The target is a peptidyl-tRNA hydrolase from a winged insect (Pterygota), possibly just one domain of the protein. The site combines its greasy N-terminal tail, neighbouring strands and loops, an acidic stretch of helix and the C-terminal end.

Target sequence: MLFFSKPLKLVVVIRVDLKLTKGKTASQAAHAAVSCFKKALDTKESVAMKWFNLGQPKIVLKVDTEDEIMNLRQKAIDSDLVTALIRDAGRTQIASNTVTCLGIGPDYDEKIDAIVKDLKLL

Starting nanobody: QVQLQESGGGLVQAGGSLRLSCAASGNTYTIYQSGWYRQAPGKEREFVAGIVFSLTKYADSVKGRFTISRDNAKNTVYLQMNSLKPEDTAVYYCAAYTIYGSRTYWGQGTQVTVSS

All structures and effects here came from computer predictions, with nothing measured. Numbering is sequential along each chain, rather than an antibody scheme, and residues are the nanobody's unless marked as the target's. Each variant was made from the best design so far, the parent.

Computed against the starting parent, Ser34 to Met was flat for binding. This CDR1 serine only grazed target Phe3, and methionine reached no further than brushing target Leu2 as well. Framework Tyr37 lost its packing on target Phe3 while CDR2 Lys57 picked it up.

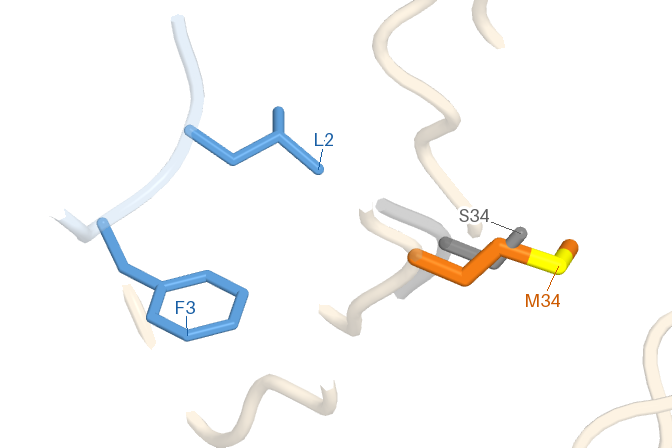
Ser34 to Met beside target Leu2 and Phe3, with the old side chain gray, the new one orange and target residues blue. The close-ups each come from a single predicted structure, whose polar contacts are dashed; some don't hold up in repeat predictions, and the text doesn't count them.

Ala96 to Pro with Tyr100 to Met was predicted to be far weaker than the parent, with no reliable docking. In CDR3, Ala96 had made no lasting contact, but Tyr100 had lain against target Ile59, Leu61 and Leu121 and hydrogen-bonded to the target's Leu119 backbone. Either losing that ring or constraining the loop with proline could have been responsible.

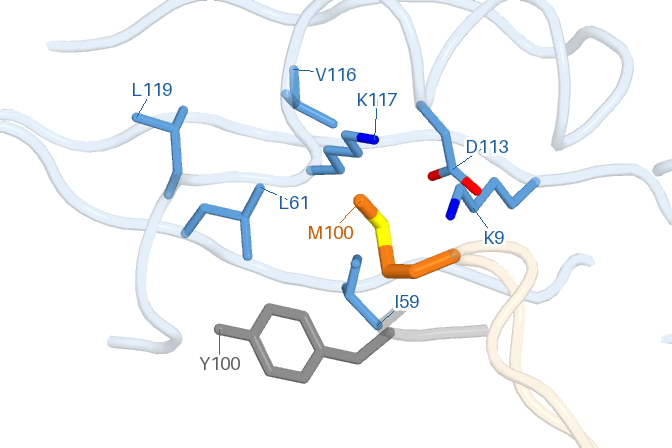
Tyr100 to Met, laid onto the parent's pose, near target Ile59, Leu61 and Leu119.

After Gly35 to Arg and Gly50 to Gln, predicted binding fell sharply and the pose became uncertain. These glycines, in CDR1 and CDR2, sat at the edge of target Phe3, so long polar side chains may have crowded its space.

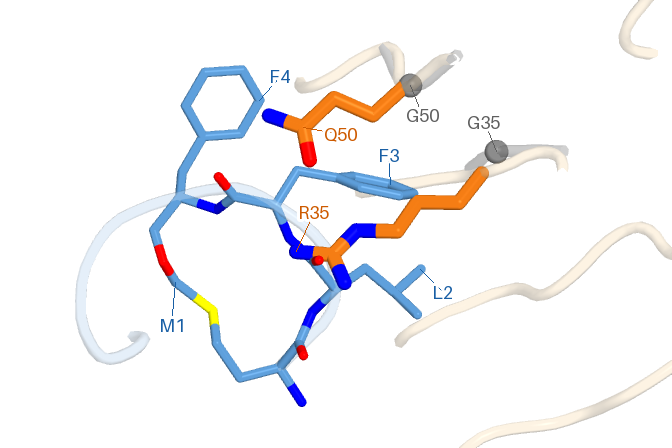
Gly35 to Arg and Gly50 to Gln, laid onto the parent's pose, by target Met1 through Phe4.

Ile99 to Ser computed as positive for binding and became the parent. The CDR3 isoleucine had rested on target Pro57, Lys58 and Ile59. Serine kept the backbone hydrogen bond to target Lys9 and packed against that residue and target Ile59, while Tyr32 switched its hydrogen bond from the backbone of target Leu54 to that of target Lys58. Less bulk perhaps let the loop settle against the strands.

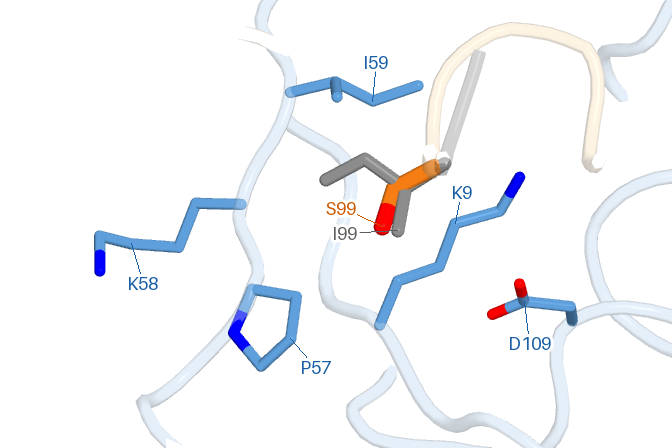
Ile99 to Ser among target Lys9, Pro57, Lys58 and Ile59.

Ser34 to Met, on this new parent, was predicted to be equivalent. Methionine still only skimmed target Phe3, and neighbouring contacts shuffled without net benefit.

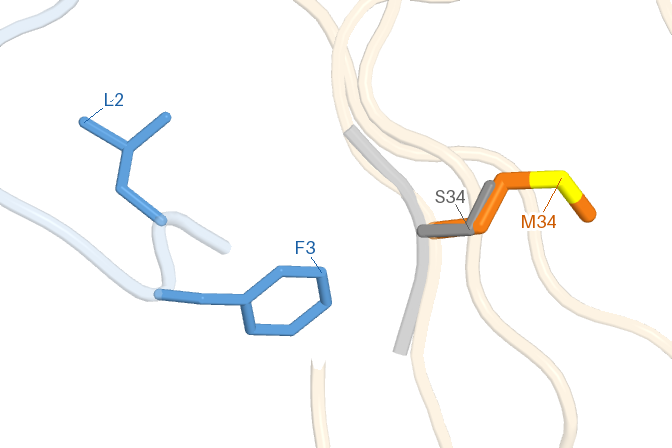
Ser34 to Met next to target Leu2 and Phe3.

Modelled binding after Ser34 to Leu was about unchanged too. Like serine, leucine hardly reached target Leu2 and Phe3, suggesting that this position was too peripheral for added hydrophobic bulk to pay.

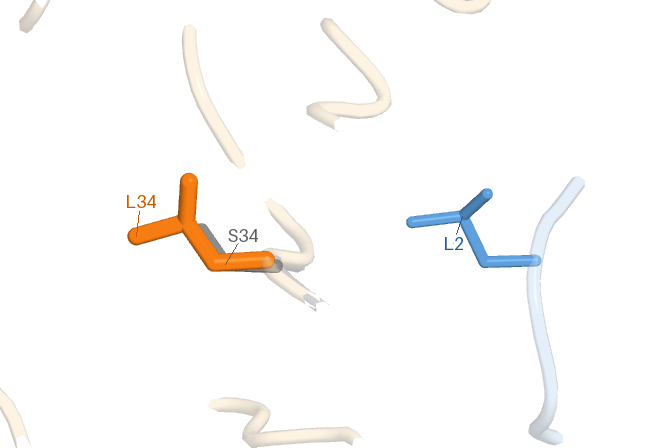
Ser34 to Leu near target Leu2.

Tyr100 to Val with Ser102 to Lys computed as strongly negative, leaving no dependable pose. Valine lacks tyrosine's reach and hydroxyl. CDR3 Ser102 had hydrogen-bonded to target Lys9, Asp109 and Asp113, and a lysine there might have been too long or repelled by the target's lysine. The pair could not separate these explanations.

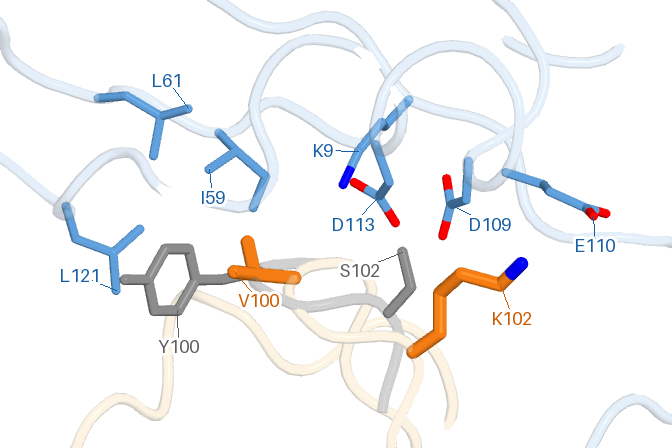
Tyr100 to Val and Ser102 to Lys near target Lys9, Ile59, Leu61, Asp109 and Asp113.

Tyr97 to Phe was predicted to be weaker than the parent. This CDR3 tyrosine had packed on target Met1, Leu2 and Pro7 and hydrogen-bonded to target Asp109. Phenylalanine lost the bond and lay against target Met1 and Phe3, while Ser102 let go of target Lys9 and Asp109. The hydroxyl probably helped position the ring.

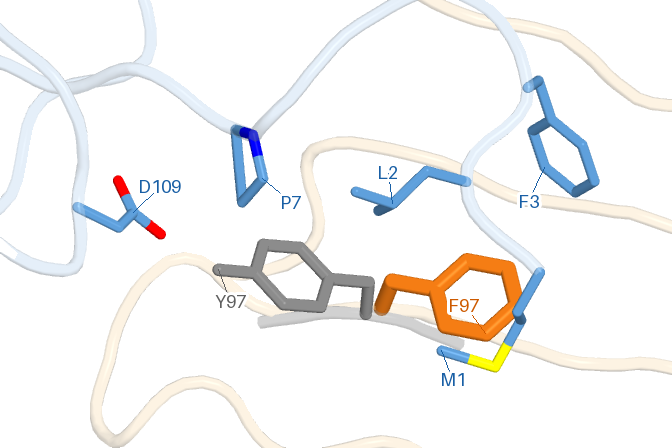
Tyr97 to Phe with target Met1, Leu2, Phe3, Pro7 and Asp109.

Predicted binding improved after Tyr32 to Ser, and the change was kept. This CDR1 position still touched target Pro57 but gave up its hydrogen bond to the target's Lys58 backbone. Gln33 regained a bond to the target's Phe3 backbone, and Ser102 lost its bond to target Asp109. That trade did not clearly explain the gain.

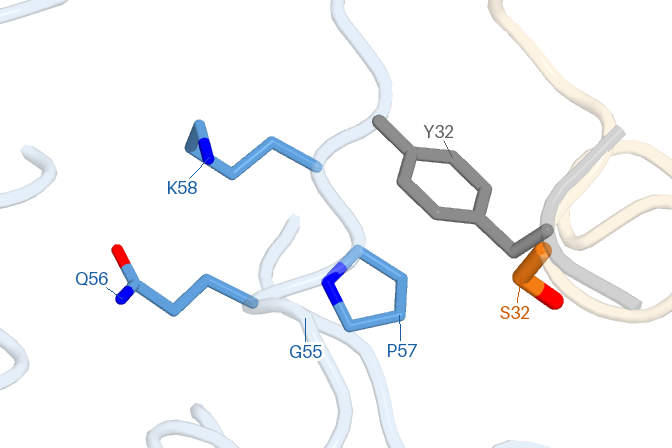
Tyr32 to Ser beside target Gly55 through Lys58.

Leu55 to Phe computed as flat against the parent. The CDR2 ring kept leucine's contact with target Phe4 and added target Leu54, so either hydrophobic side chain seemed adequate.

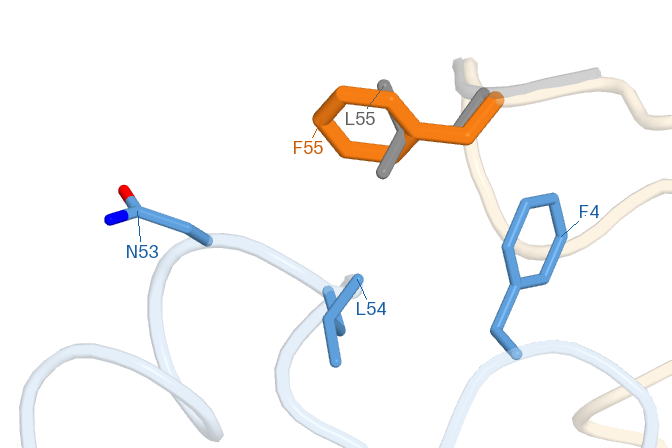
Leu55 to Phe near target Phe4, Asn53 and Leu54.

Ile51 to Ala was also predicted to be equivalent. This CDR2 position was only at the fringe of target Phe4, so trimming it presumably removed little from the interface.

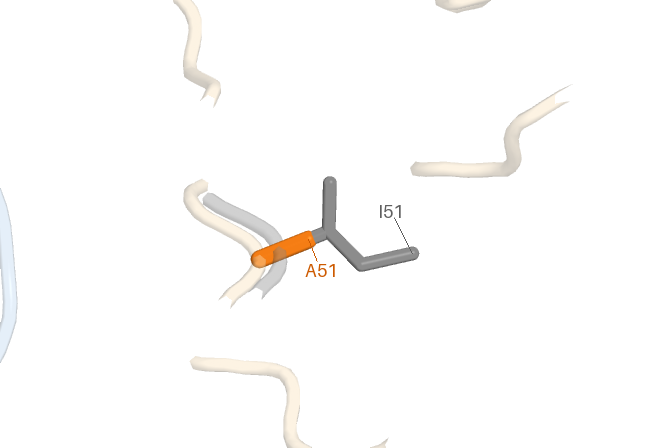
Ile51 to Ala, with no target residue close enough to draw.

After Ser32 to Leu, modelled binding was much reduced. Leucine still met target Pro57, and Val52 lost its packing on target Leu54, which hardly accounted for so large a drop. Size alone seemed insufficient too, since tyrosine had been workable here; leucine's branching or lack of polarity may have mattered.

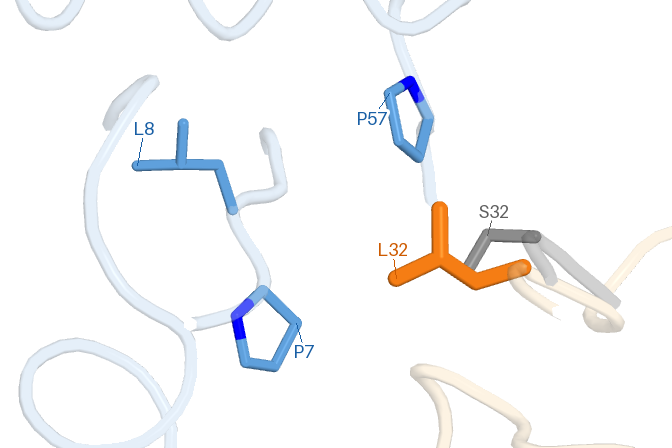
Ser32 to Leu near target Pro7, Leu8 and Pro57.

Phe53 to Trp with Tyr100 to Ser computed as strongly negative, and no convincing complex emerged. CDR2 Phe53 had covered target Leu54 and Gly55. Tryptophan may have fitted poorly there, or serine may have left the hydrophobic patch under Tyr100 bare.

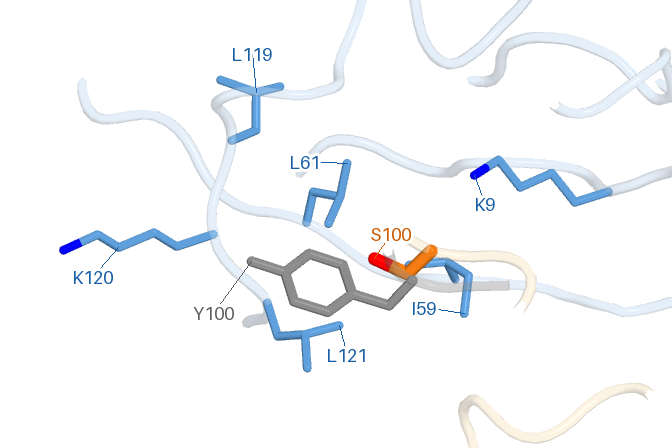
Tyr100 to Ser, laid onto the parent's pose, near target Ile59, Leu61, Leu119 and Leu121.

Tyr97 to Val was predicted to be far weaker. Valine held no lasting target contact, losing both the packing on target Leu2 and Pro7 and the bond to target Asp109, although Ser102 recovered its own bond to that aspartate. Alongside the phenylalanine result, this suggested that both ring and hydroxyl contributed.

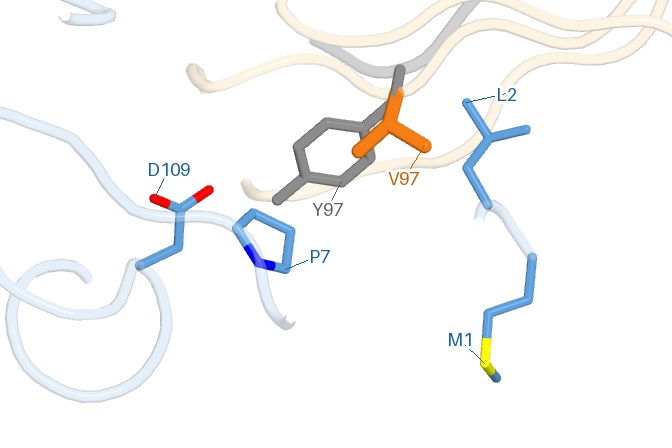
Tyr97 to Val with target Met1, Leu2, Pro7 and Asp109.

Expected binding after Tyr29 to Leu and Ser102 to Tyr dropped steeply, with no trustworthy pose. CDR1 Tyr29 had only brushed target Leu121, whereas Ser102 had hydrogen-bonded to target Asp113. A ring crowding that polar spot was a plausible cause, though untested alone.

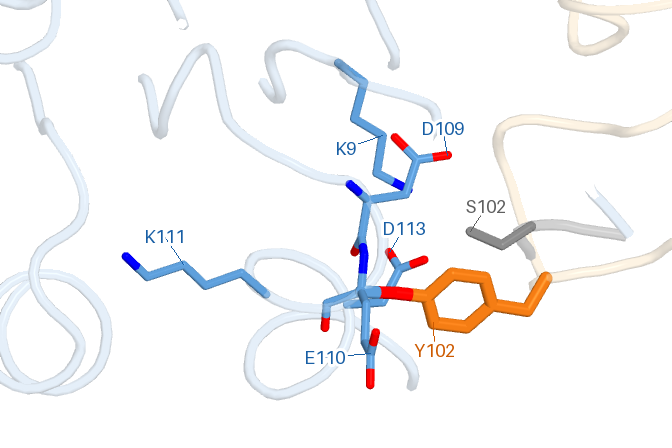
Ser102 to Tyr near target Lys9, Asp109 and Asp113.

Tyr29 to Trp with Tyr97 to Phe computed as strongly negative and did not dock convincingly. Removing the hydroxyl that bonded to target Asp109 had already hurt an earlier parent. The larger ring near target Leu121 may have added to that cost.

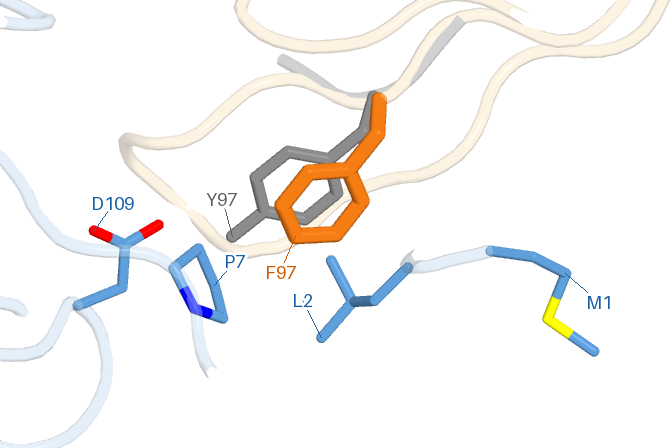
Tyr97 to Phe, laid onto the parent's pose, near target Leu2, Pro7 and Asp109.

Asn27 to Leu was predicted to be weaker. The asparagine's light touch on target Leu121 disappeared, Thr30 came off target Ile59 and Leu121, and Ser32 left target Pro57. Those losses suggested that Asn27 helped hold CDR1 in shape.

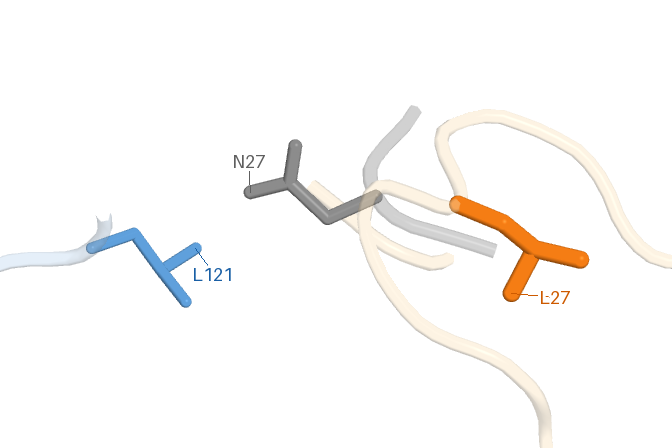
Asn27 to Leu beside target Leu121.

Predicted binding improved after Ser99 to Gly with Gly101 to Lys, and both were carried forward. Glycine shed serine's packing but retained the backbone bond to target Lys9. Lysine, where there had been no lasting contact, just reached target Asp113, Lys117 and Leu119. Val52 also gained packing on target Phe3, and Tyr97 on target Met1. Loop flexibility or attraction to the aspartate could have helped, but neither change was isolated.

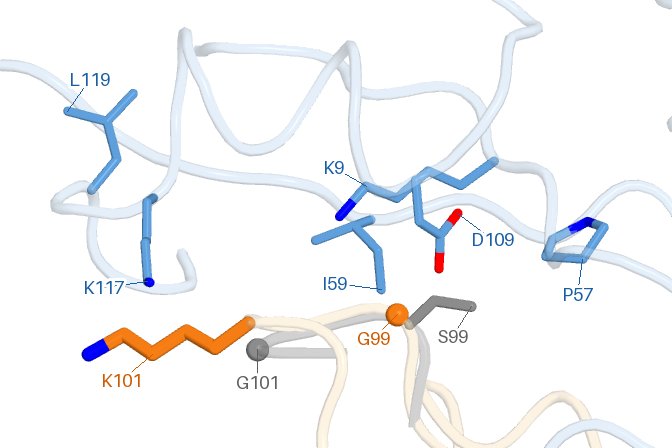
Ser99 to Gly and Gly101 to Lys near target Lys9, Ile59, Lys117 and Leu119.

Phe53 to Tyr with Thr104 to Asp computed as flat, so the parent stayed. Tyrosine covered target Leu54 and Gly55 as phenylalanine had. In CDR3, aspartate turned a glancing contact with target Met1 into packing and a hydrogen bond to its backbone, while Val52 lost target Phe3. The gains and losses may have cancelled.

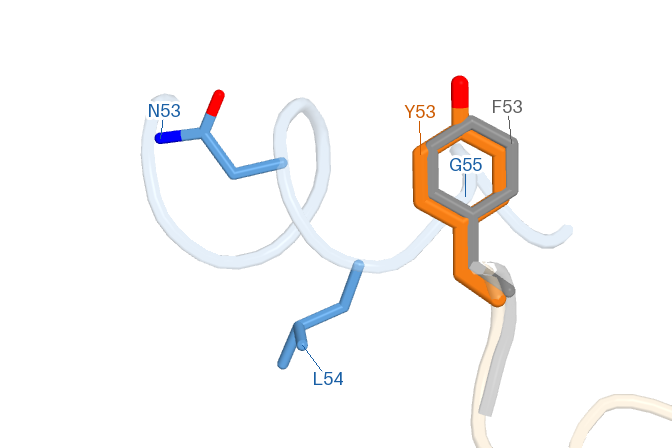
Phe53 to Tyr beside target Asn53, Leu54 and Gly55.

The best design overall therefore carried Tyr32 to Ser, Ile99 to Gly and Gly101 to Lys. It had a confidently modelled interface and was predicted to bind far better than the start.

Final sequence: QVQLQESGGGLVQAGGSLRLSCAASGNTYTISQSGWYRQAPGKEREFVAGIVFSLTKYADSVKGRFTISRDNAKNTVYLQMNSLKPEDTAVYYCAAYTGYKSRTYWGQGTQVTVSS

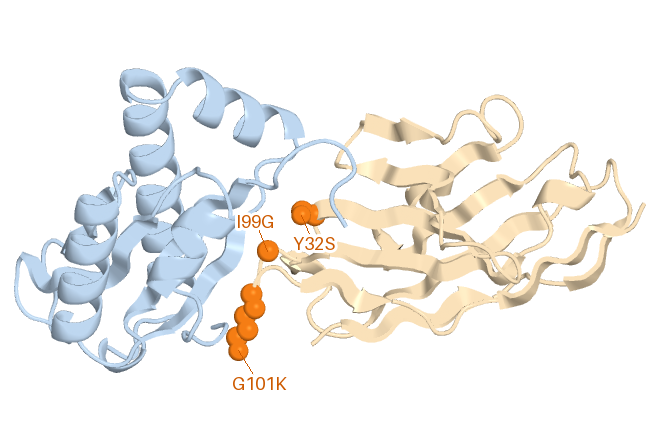
The final complex, with the target pale blue, the nanobody pale orange and the changed side chains as orange spheres.

For this target, the predictions favored tyrosine at nanobody position 97, its ring on the target's tail and its hydroxyl on target Asp109. They also supported keeping Tyr100 over target Ile59, Leu61 and Leu121, and a small polar Ser102 at target Asp113, although those positions were only changed in pairs. Phe47, Val52 and Leu55 supplied hydrophobic cover for target Phe3 and Phe4, with an aromatic at 53 over target Leu54 and Gly55.

Elsewhere the models preferred Asn27, serine at 32 and a small residue at 99 whose backbone bonded to target Lys9, best of all glycine paired with Lys101. They argued against leucine at 27 or 32, replacing the CDR3 tyrosines, and putting long side chains at 35 and 50 together. Extra hydrophobic bulk at 34 or 55 brought no predicted gain.